# Pairing with a strand edge on a filamentous hemagglutinin domain

An exposed β-strand edge poses two chemical problems for a binder. Its backbone needs precisely placed hydrogen-bond partners, while the side chains beside it, here a mixture of hydrophobic and charged, need a complementary cover. The target was a filamentous hemagglutinin N-terminal domain-containing protein from Pseudomonadota, and its partner was an 87-residue minibinder.

Target sequence: INQHTDKLITNWQDFSVAGGERVSFKQPDVKSVALNRVIGTNGSQIHGQIDANGKVFVVNPNGVVFGAGAQVNVGGLVASTKDISDKDFLAGTYRFSGTSGHSVENAGTITAAEGGSVALLG

Starting binder: GTIRVYDADGNEVLQLMPGKNPDPDTLQMNAMIIAAAIADDEEDEVDAEFVDGRLIVRVKKLKKPHTIRHGDTTETLTEGSVVVLDV

The predicted pose of the binder on its target:
């Protein structure tokens, strides 16, 4: 995924990474933010690699699972079952809302660069 | 250390691991995420901010109590309370 703007919003039917797969976000700088919102009905299953030089959001009301083999190396990560509007995200107002019967689970390895953080919301 | 928030039923609803030297934008984002983890209901009003190595959580309106944990420190979040954690 090549990001050319400070902020990117992508609406996915499904967002999962199988074991042996690698998804790379090439972003303009470390302050760049990519929102990956899942609008389909399946939870996100992350068993492979995600790398990014900036911040990556994975928003899926149906749940997000990082499997034991998952390797996530990013500038920062937010994985959430709560949603955020496009308007709030673009404004830098990180107002997450909503409830679901699903959760964010991590059995893998998630690493954020200096200056960033990892947040598992849900 | 890791900041954890639990709902009234004891479910963990937030696990937040601050990295080294979080920048101001990251701190602001993390504060808003913490507030969102606590405010389950549309009528809930929760504010959070990081000030000089401290997390301040101001619970103005909260329908169901929550718990916030950092290290060995555990605090109950109820309507009208203000909680300060050293982070």
């Amino acid at each position: 995924i090549n990001q050319h703007t400070d902020k990117l919003i992508t609406n996915w039917q499904d967002f999962s990474v199988a074991g042996g797969e690698r998804v790379s976000f090439k972003q303009p700088d470390v302050k760049s933010v990519a929102l990956n919102r899942v609008i389909g009905t399946n939870g996100s299953q992350i068993h492979g690699q995600i790398d990014a030089n900036g911040k990556v959001f994975v928003v899926n009301p149906n749940g997000v699972v990082f499997g034991a083999g998952a390797q996530v190396n990013v500038g920062g990560l937010v994985a959430s079952t709560k949603d955020i509007s496009d308007k709030d995200f673009l404004a830098g107002t990180y107002r997450f809302s909503g409830t679901s019967g699903h959760s964010v689970e991590n059995a893998g390895t998630i690493t954020a660069a200096e200056g960033g953080s990892v947040a598992l919301l849900g | 250390g890791t900041i954890r928030v639990y709902d009234a039923d004891g479910n963990e609803v937030l696990q937040l691991m601050p990295g080294k030297n979080p920048d101001p934008d990251t701190l602001q984002m993390n504060a808003m995420i913490i507030a969102a983890a606590i405010a389950d209901d549309e009528e809930d009003e929760v504010d959070a901010e990081f000030v000089d190595g401290r997390l301040i959580v101001r619970v103005k309106k909260l329908k169901k109590p929550h718990t916030i944990r950092h290290g060995d420190t555990t605090e109950t979040l109820t309507e009208g309370s203000v909680v300060v954690l050293d982070v």

All interfaces were computer models, and the binding effects were predicted from them rather than measured.

Initially, the binder's second strand paired with the target backbone at Val118, Leu120 and Gly122. The following loop ran along target Glu114 to Gly116, and the first helix covered target Phe57, Val78, Tyr94 and Phe96. Every mutation was in the binder, and each variant was built on and compared with the baseline, the best design up to that point.

## 1. Lys20Asn + Ile33Tyr

Loop residue Lys20 lay against target Glu114, while helix residue Ile33 touched target Val78, Phe96, Ala119 and Leu121. The pair was predicted to impair binding. Asn20 lost the Glu114 contact, Tyr33 lost Leu121, and binder Met29 parted from target Val78. The tyrosine may have been too bulky for this patch, although the two effects were not separated.

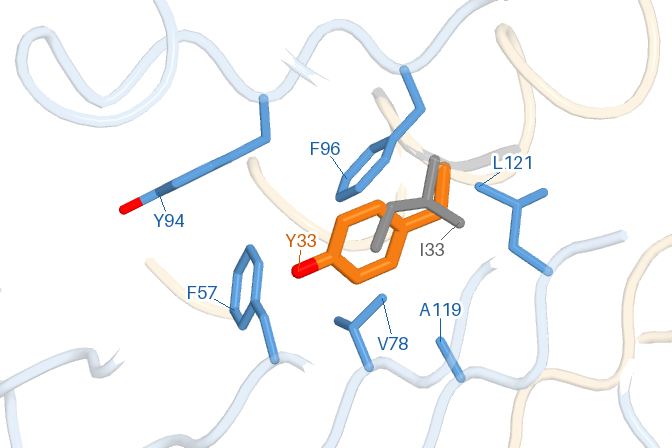
Ile33Tyr, with the old side chain gray, the new one orange, and target residues including Val78, Phe96, Ala119 and Leu121 blue. Here and below, any dashes link polar atoms that lie close in one sampled model; the description keeps to bonds found in a majority of the models.

## 2. Pro18Glu + Asn30Gln

Pro18, on the strand, only grazed target Gly116 and Ser117, and Asn30 hydrogen-bonded to that serine from the helix. Next to the baseline, this variant was expected to bind worse. Glu18 stayed peripheral, while Gln30 kept the bond and added packing against the serine, so the contacts did not explain the decline.

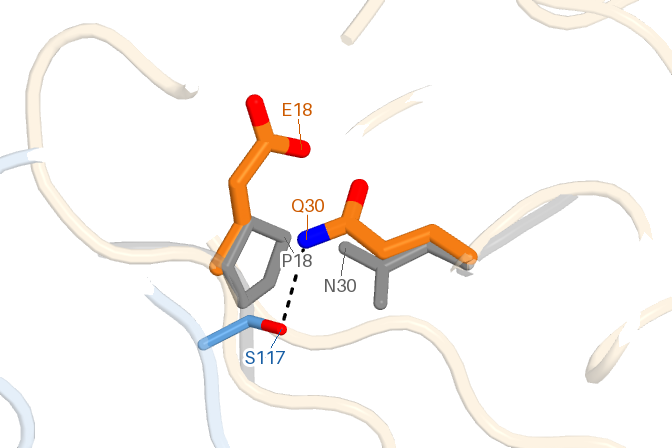
Pro18Glu + Asn30Gln beside target Ser117.

## 3. Leu16Ala

Leu16 extended from the paired strand onto target Ala119. Shortening it likely made a looser binder, according to the prediction. Ala16 scarcely reached target Val118 and Ala119. As this mutation came alone, it suggested that backbone pairing needed support from a side chain long enough to bury the target's small alanine.

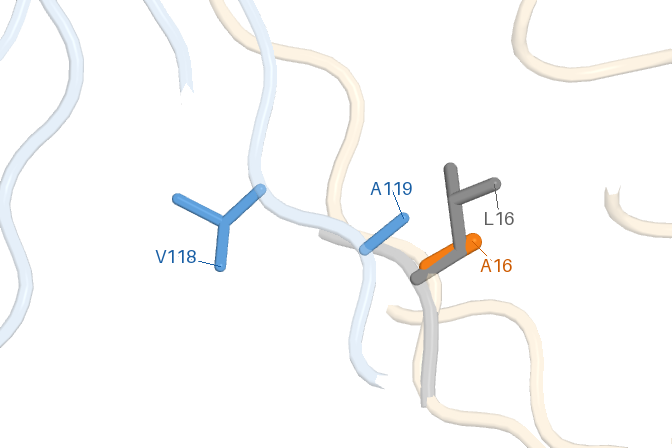
Leu16Ala opposite target Val118 and Ala119.

## 4. Gln15His + Ala37Phe

Gln15 paired with and rested against target Leu120, and Ala37, on the helix, lay just within reach of target Lys82 and Leu121. Computed binding fell far below the baseline. His15 kept only the backbone bond. Phe37 engaged target Lys82, Phe96 and Leu121, but binder Met32 and Ile33 each lost a contact. The ring may have displaced the helix, though the histidine could also have contributed.

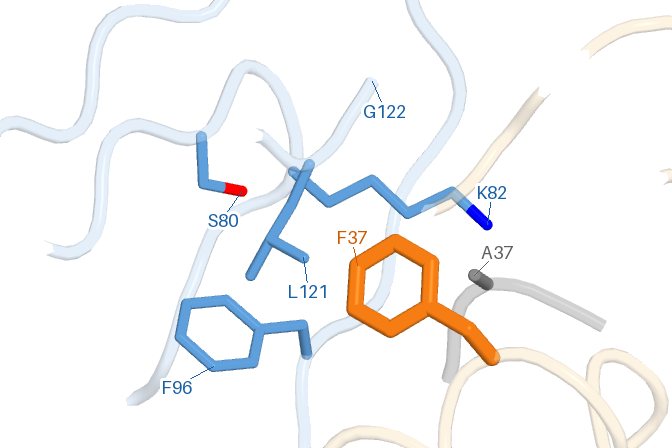
Ala37Phe among target Lys82, Phe96 and Leu121.

## 5. Leu14Pro + Asp23Ala

Strand residue Leu14 touched target Leu121, and loop residue Asp23 made a backbone hydrogen bond with target Gly115. Together, the mutations weakened predicted binding. Both contacts survived, but binder Val13 lost its backbone bond to target Gly122. Proline lacks an amide hydrogen and fits strands poorly, so it plausibly frayed the pairing. New salt bridges to target Lys55 and Lys82 apparently did not compensate.

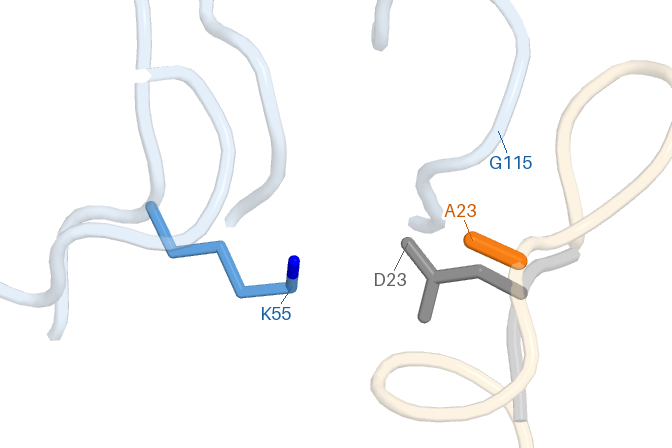
Asp23Ala near target Lys55 and Gly115.

## 6. Asp23Phe + Met29Arg

Asp23 bonded to the backbone of target Gly115, while Met29 reached from the helix among target Lys55, Phe57, Val78 and Tyr94. The modelled variant bound worse than the baseline. Phe23 added packing on the glycine, but Arg29 lost Val78 and brought its positive charge close to Lys55. Repulsion within a largely hydrophobic pocket was a likely contributor.

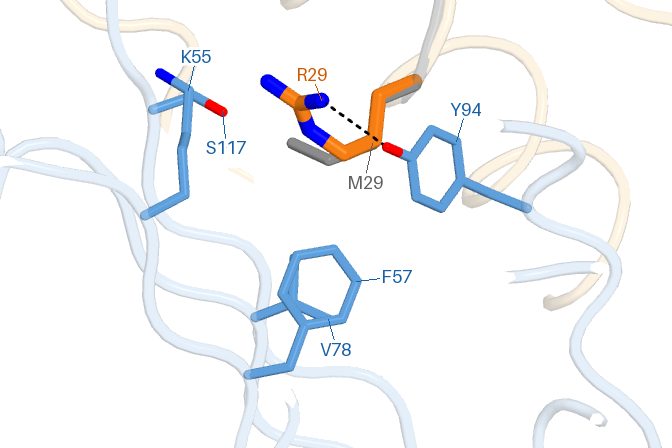
Met29Arg among target Lys55, Phe57, Val78 and Tyr94.

## 7. Lys20Leu

Lys20 leaned on target Glu114 and bonded through its backbone to target Gly115. Leucine was predicted to make binding neither tighter nor looser, and it was not retained. Both contacts persisted, suggesting that the lysine's charge contributed little despite the neighbouring glutamate.

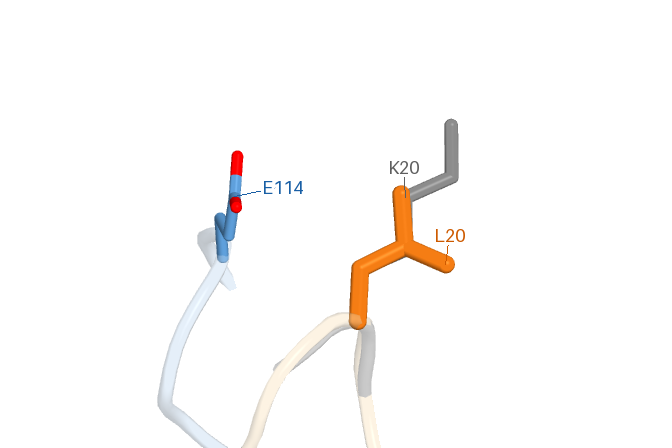
Lys20Leu beside target Glu114.

## 8. Asn30Leu + Ile33Arg

Asn30 supplied a hydrogen bond to target Ser117, and Ile33 covered the hydrophobic patch around target Val78 and Phe96. The prediction placed this variant far below the baseline. Its position on the target could not be modelled reliably, leaving the new contacts unknown. Removing a hydrogen-bonding side chain while forcing a charge onto a nonpolar surface could account for the result.

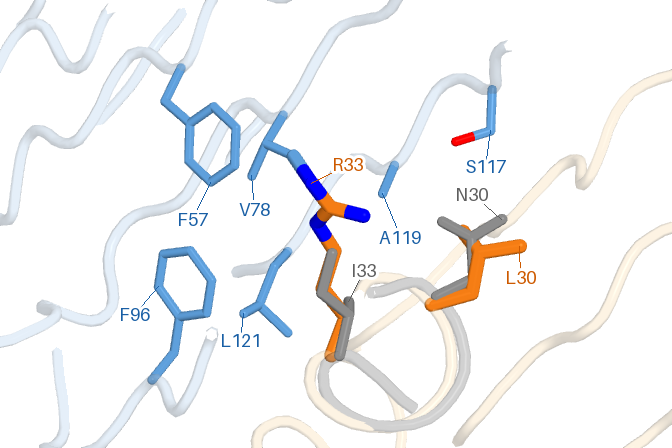
Asn30Leu + Ile33Arg with target Val78, Phe96, Ser117 and Ala119.

## 9. Ala36Ser

Ala36 sat on the helix against target Phe96. Serine improved predicted binding and was carried forward into the new baseline. It preserved the packing and added a hydrogen bond to the Phe96 backbone. Binder Asp40 also gained a salt bridge with target Lys82, while binder Ile33 lost target Leu121. The small hydroxyl probably satisfied a backbone polar group without crowding the helix.

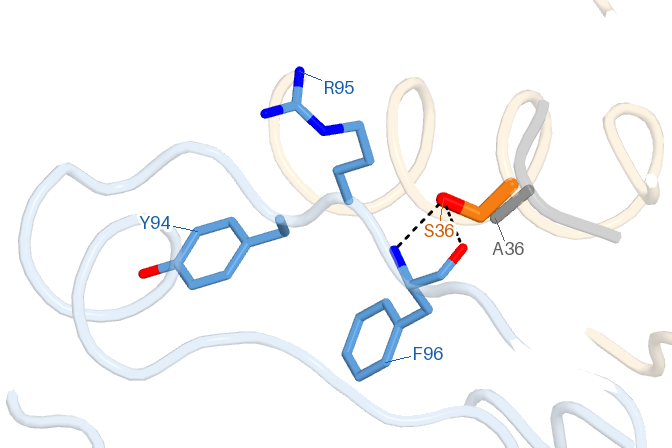
Ala36Ser alongside target Tyr94, Arg95 and Phe96.

## 10. Leu16Phe + Asp23Lys

Leu16 covered target Ala119, and Asp23 held the backbone of target Gly115. Compared with the Ser36 baseline, the variant was expected to bind worse. Phe16 additionally reached target Ser117, but Lys23 lost its hydrogen bond, and binder Thr26 and Met29 lost packing on target Gly116 and Val78, respectively. Either the larger ring or the reversed charge could have unsettled the loop and helix.

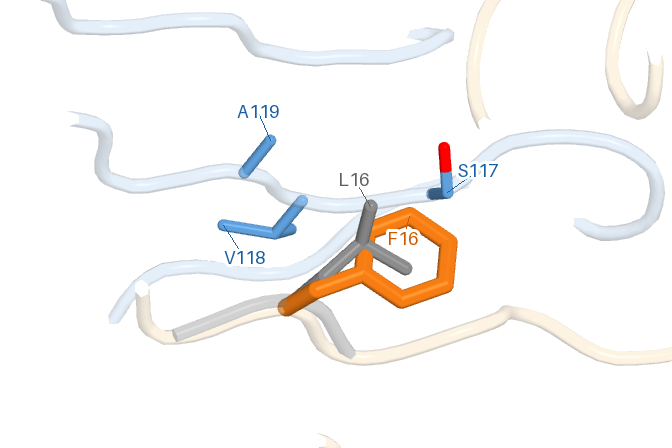
Leu16Phe opposite target Ser117, Val118 and Ala119.

## 11. Leu14Gln + Leu16Gly

The two strand leucines rested on target Leu121 and Ala119, respectively. Replacing both gave a far looser binder in the prediction. Gln14 still touched Leu121, whereas Gly16 made almost no contact. This echoed Leu16Ala, with glycine's flexibility and a polar amide against the target's leucine as possible further costs.

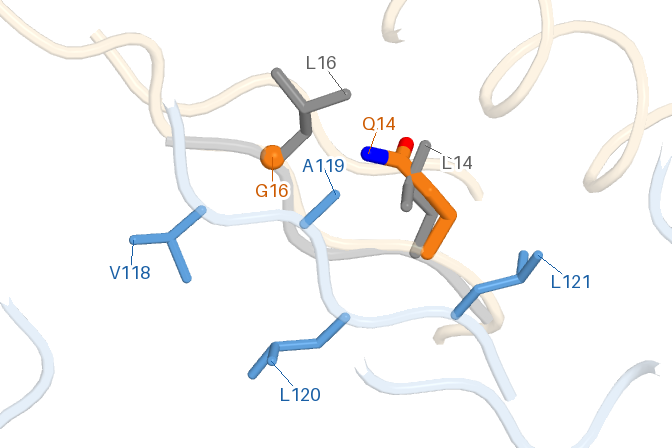
Leu14Gln + Leu16Gly along target Val118 to Leu121.

## 12. Lys20Arg

Lys20 contacted target Glu114 and the backbone of target Gly115. Computed binding with arginine was level with the baseline, so lysine stayed. Arg20 reproduced both contacts without forming a salt bridge. As with leucine, a side chain able to lie against the glutamate seemed sufficient.

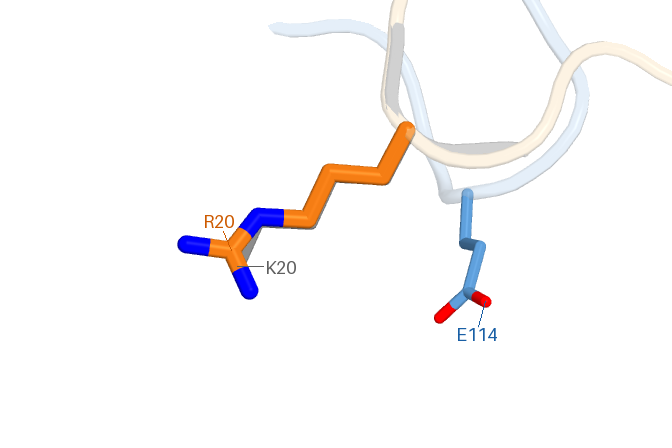
Lys20Arg beside target Glu114.

## 13. Pro18Leu + Met32Gln

Pro18 skirted target Gly116 and Ser117, while helix residue Met32 lay across target Thr93 and Tyr94. The pair left predicted binding about the same and was not kept. Leu18 remained marginal, and Gln32 added a hydrogen bond to the Tyr94 backbone. Bonds from binder Asn21 to target Glu114 and binder Thr26 to target Lys55 disappeared, perhaps cancelling that gain.

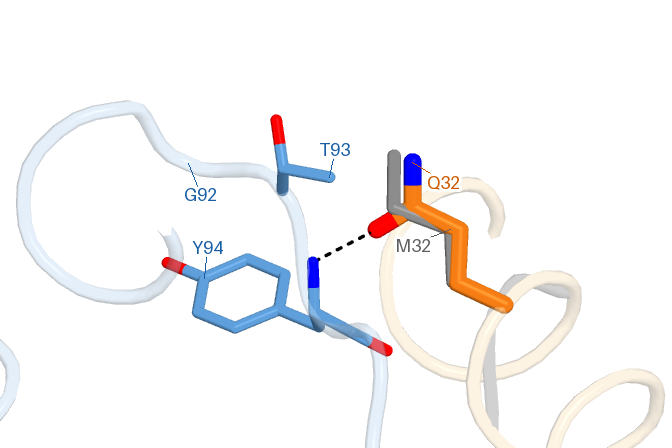
Met32Gln near target Gly92, Thr93 and Tyr94.

## 14. Met29Phe + Met32Phe

Met29 occupied the pocket formed by target Lys55, Phe57, Val78 and Tyr94, and Met32 touched target Thr93 and Tyr94. This variant was predicted to bind far worse than the baseline. The rings kept most contacts, although Phe29 lost Lys55 and binder Ile33 lost target Ala119. Rigid aromatics may have fitted less well than flexible methionines, but these modest changes hardly explained so large a drop.

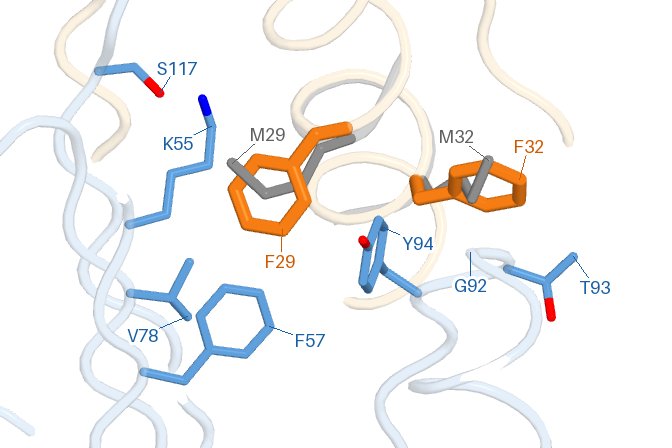
Met29Phe + Met32Phe with target Lys55, Phe57, Val78, Thr93 and Tyr94.

## 15. Val13Thr + Met32Gly

Val13 paired with the backbone of target Gly122, and Met32 covered target Thr93 and Tyr94. Expected binding was neither tighter nor looser, and the baseline stood. Thr13 kept its bond, while Gly32 gave up nearly all contact. New links from binder Asp23 to target Lys55 and binder Gln28 to target Gly92 may have compensated, or the methionine may simply have contributed little.

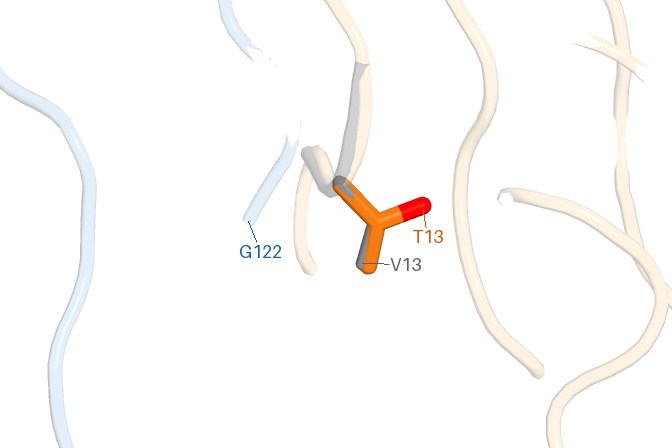
Val13Thr beside target Gly122.

## 16. Asp23Thr + Met32Gln

Asp23 met target Gly115 through a backbone bond, and Met32 lay on target Thr93 and Tyr94 without hydrogen bonding. Predicted binding rose above the baseline, and both mutations were carried forward. With the old contacts intact, Thr23 added packing on Gly115 and Gln32 bonded to the Tyr94 backbone. Unlike in variant 13, binder Asn21 and Thr26 kept their hydrogen bonds. That may explain the difference, but neither mutation was tested alone.

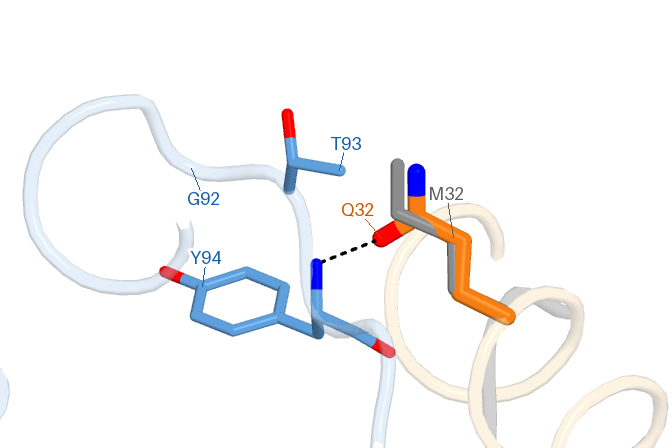
Met32Gln alongside target Gly92, Thr93 and Tyr94.

## 17. Thr26Asp

Early in the helix, Thr26 hydrogen-bonded to target Lys55 and the backbone of target Gly115, and fitted against target Gly116. Aspartate impaired modelled binding. It formed a salt bridge with the lysine but lost both glycine contacts, and binder Asn21 let go of target Glu114. One charge pair apparently could not replace threonine's combination of hydrogen bonding and close packing.

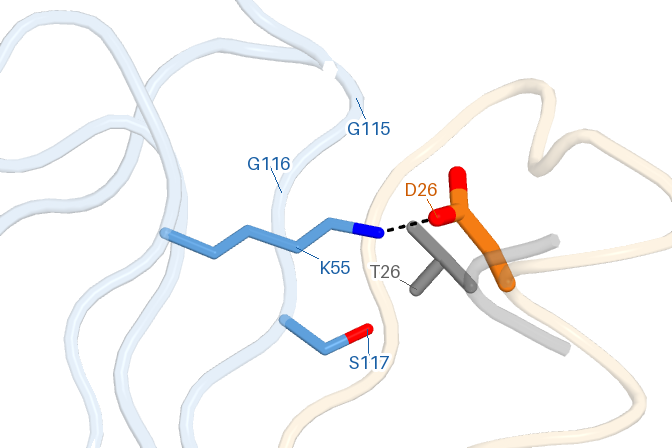
Thr26Asp among target Lys55, Gly115, Gly116 and Ser117.

## 18. Leu14Trp + Gln15Phe

Leu14 touched target Leu121, and Gln15 lay paired with target Leu120. Next to the baseline, the variant was predicted to bind far worse. Both aromatics retained those contacts, but binder Met17 lost target Leu120 and binder Ile33 lost target Ala119. The added bulk may have disturbed neighbouring packing, outweighing new hydrogen bonds from binder Thr23 and Ser36.

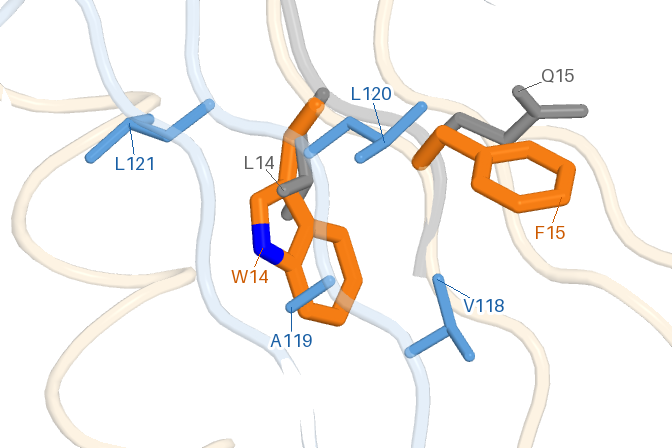
Leu14Trp + Gln15Phe along target Val118 to Leu121.

## What this target wants from a binder

The best design was variant 16, carrying Asp23Thr + Met32Gln + Ala36Ser. Its predicted binding was far better than that of the starting design, and its interface was modelled with confidence.

Final binder: GTIRVYDADGNEVLQLMPGKNPTPDTLQMNAQIIASAIADDEEDEVDAEFVDGRLIVRVKKLKKPHTIRHGDTTETLTEGSVVVLDV

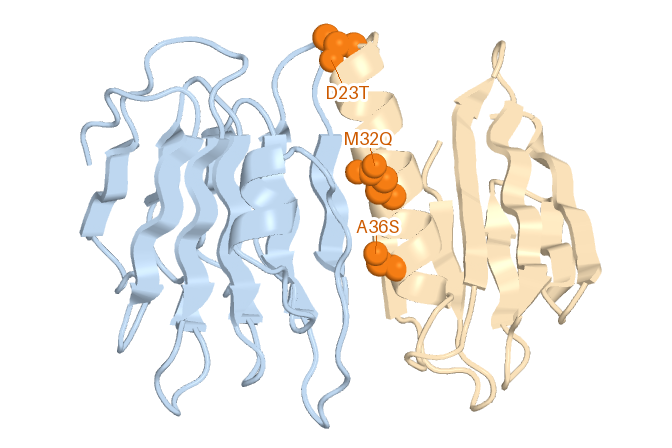
The final complex, with the target pale blue, the binder pale orange, and side chains that differ from the start as orange spheres.

The predictions favored a binder strand paired through the backbones of residues 13, 15 and 17, with medium-sized hydrophobic side chains, Leu14 and Leu16, covering target Leu121 and Ala119. On the helix, they favored flexible Met29 and aliphatic Ile33 over the hydrophobic patch.

Around that core, the preferred binder residues were mostly neutral and polar: Thr23 and Thr26 at the target's glycine loop, Asn30 at target Ser117, and Gln32 and Ser36 at the backbones of target Tyr94 and Phe96. Binder position 20 tolerated leucine or arginine, and position 32 accepted even glycine alongside Val13Thr.

The predictions argued most directly against shortening binder Leu16 or exchanging Thr26 for aspartate. With the caution that paired mutations require, they also disfavored proline or glycine within the paired stretch, arginine at binder positions 29 or 33, and new aromatic bulk along the strand or helix. Overall, they favored preserving the hydrophobic fit while adding hydrogen bonds to the target backbone around it.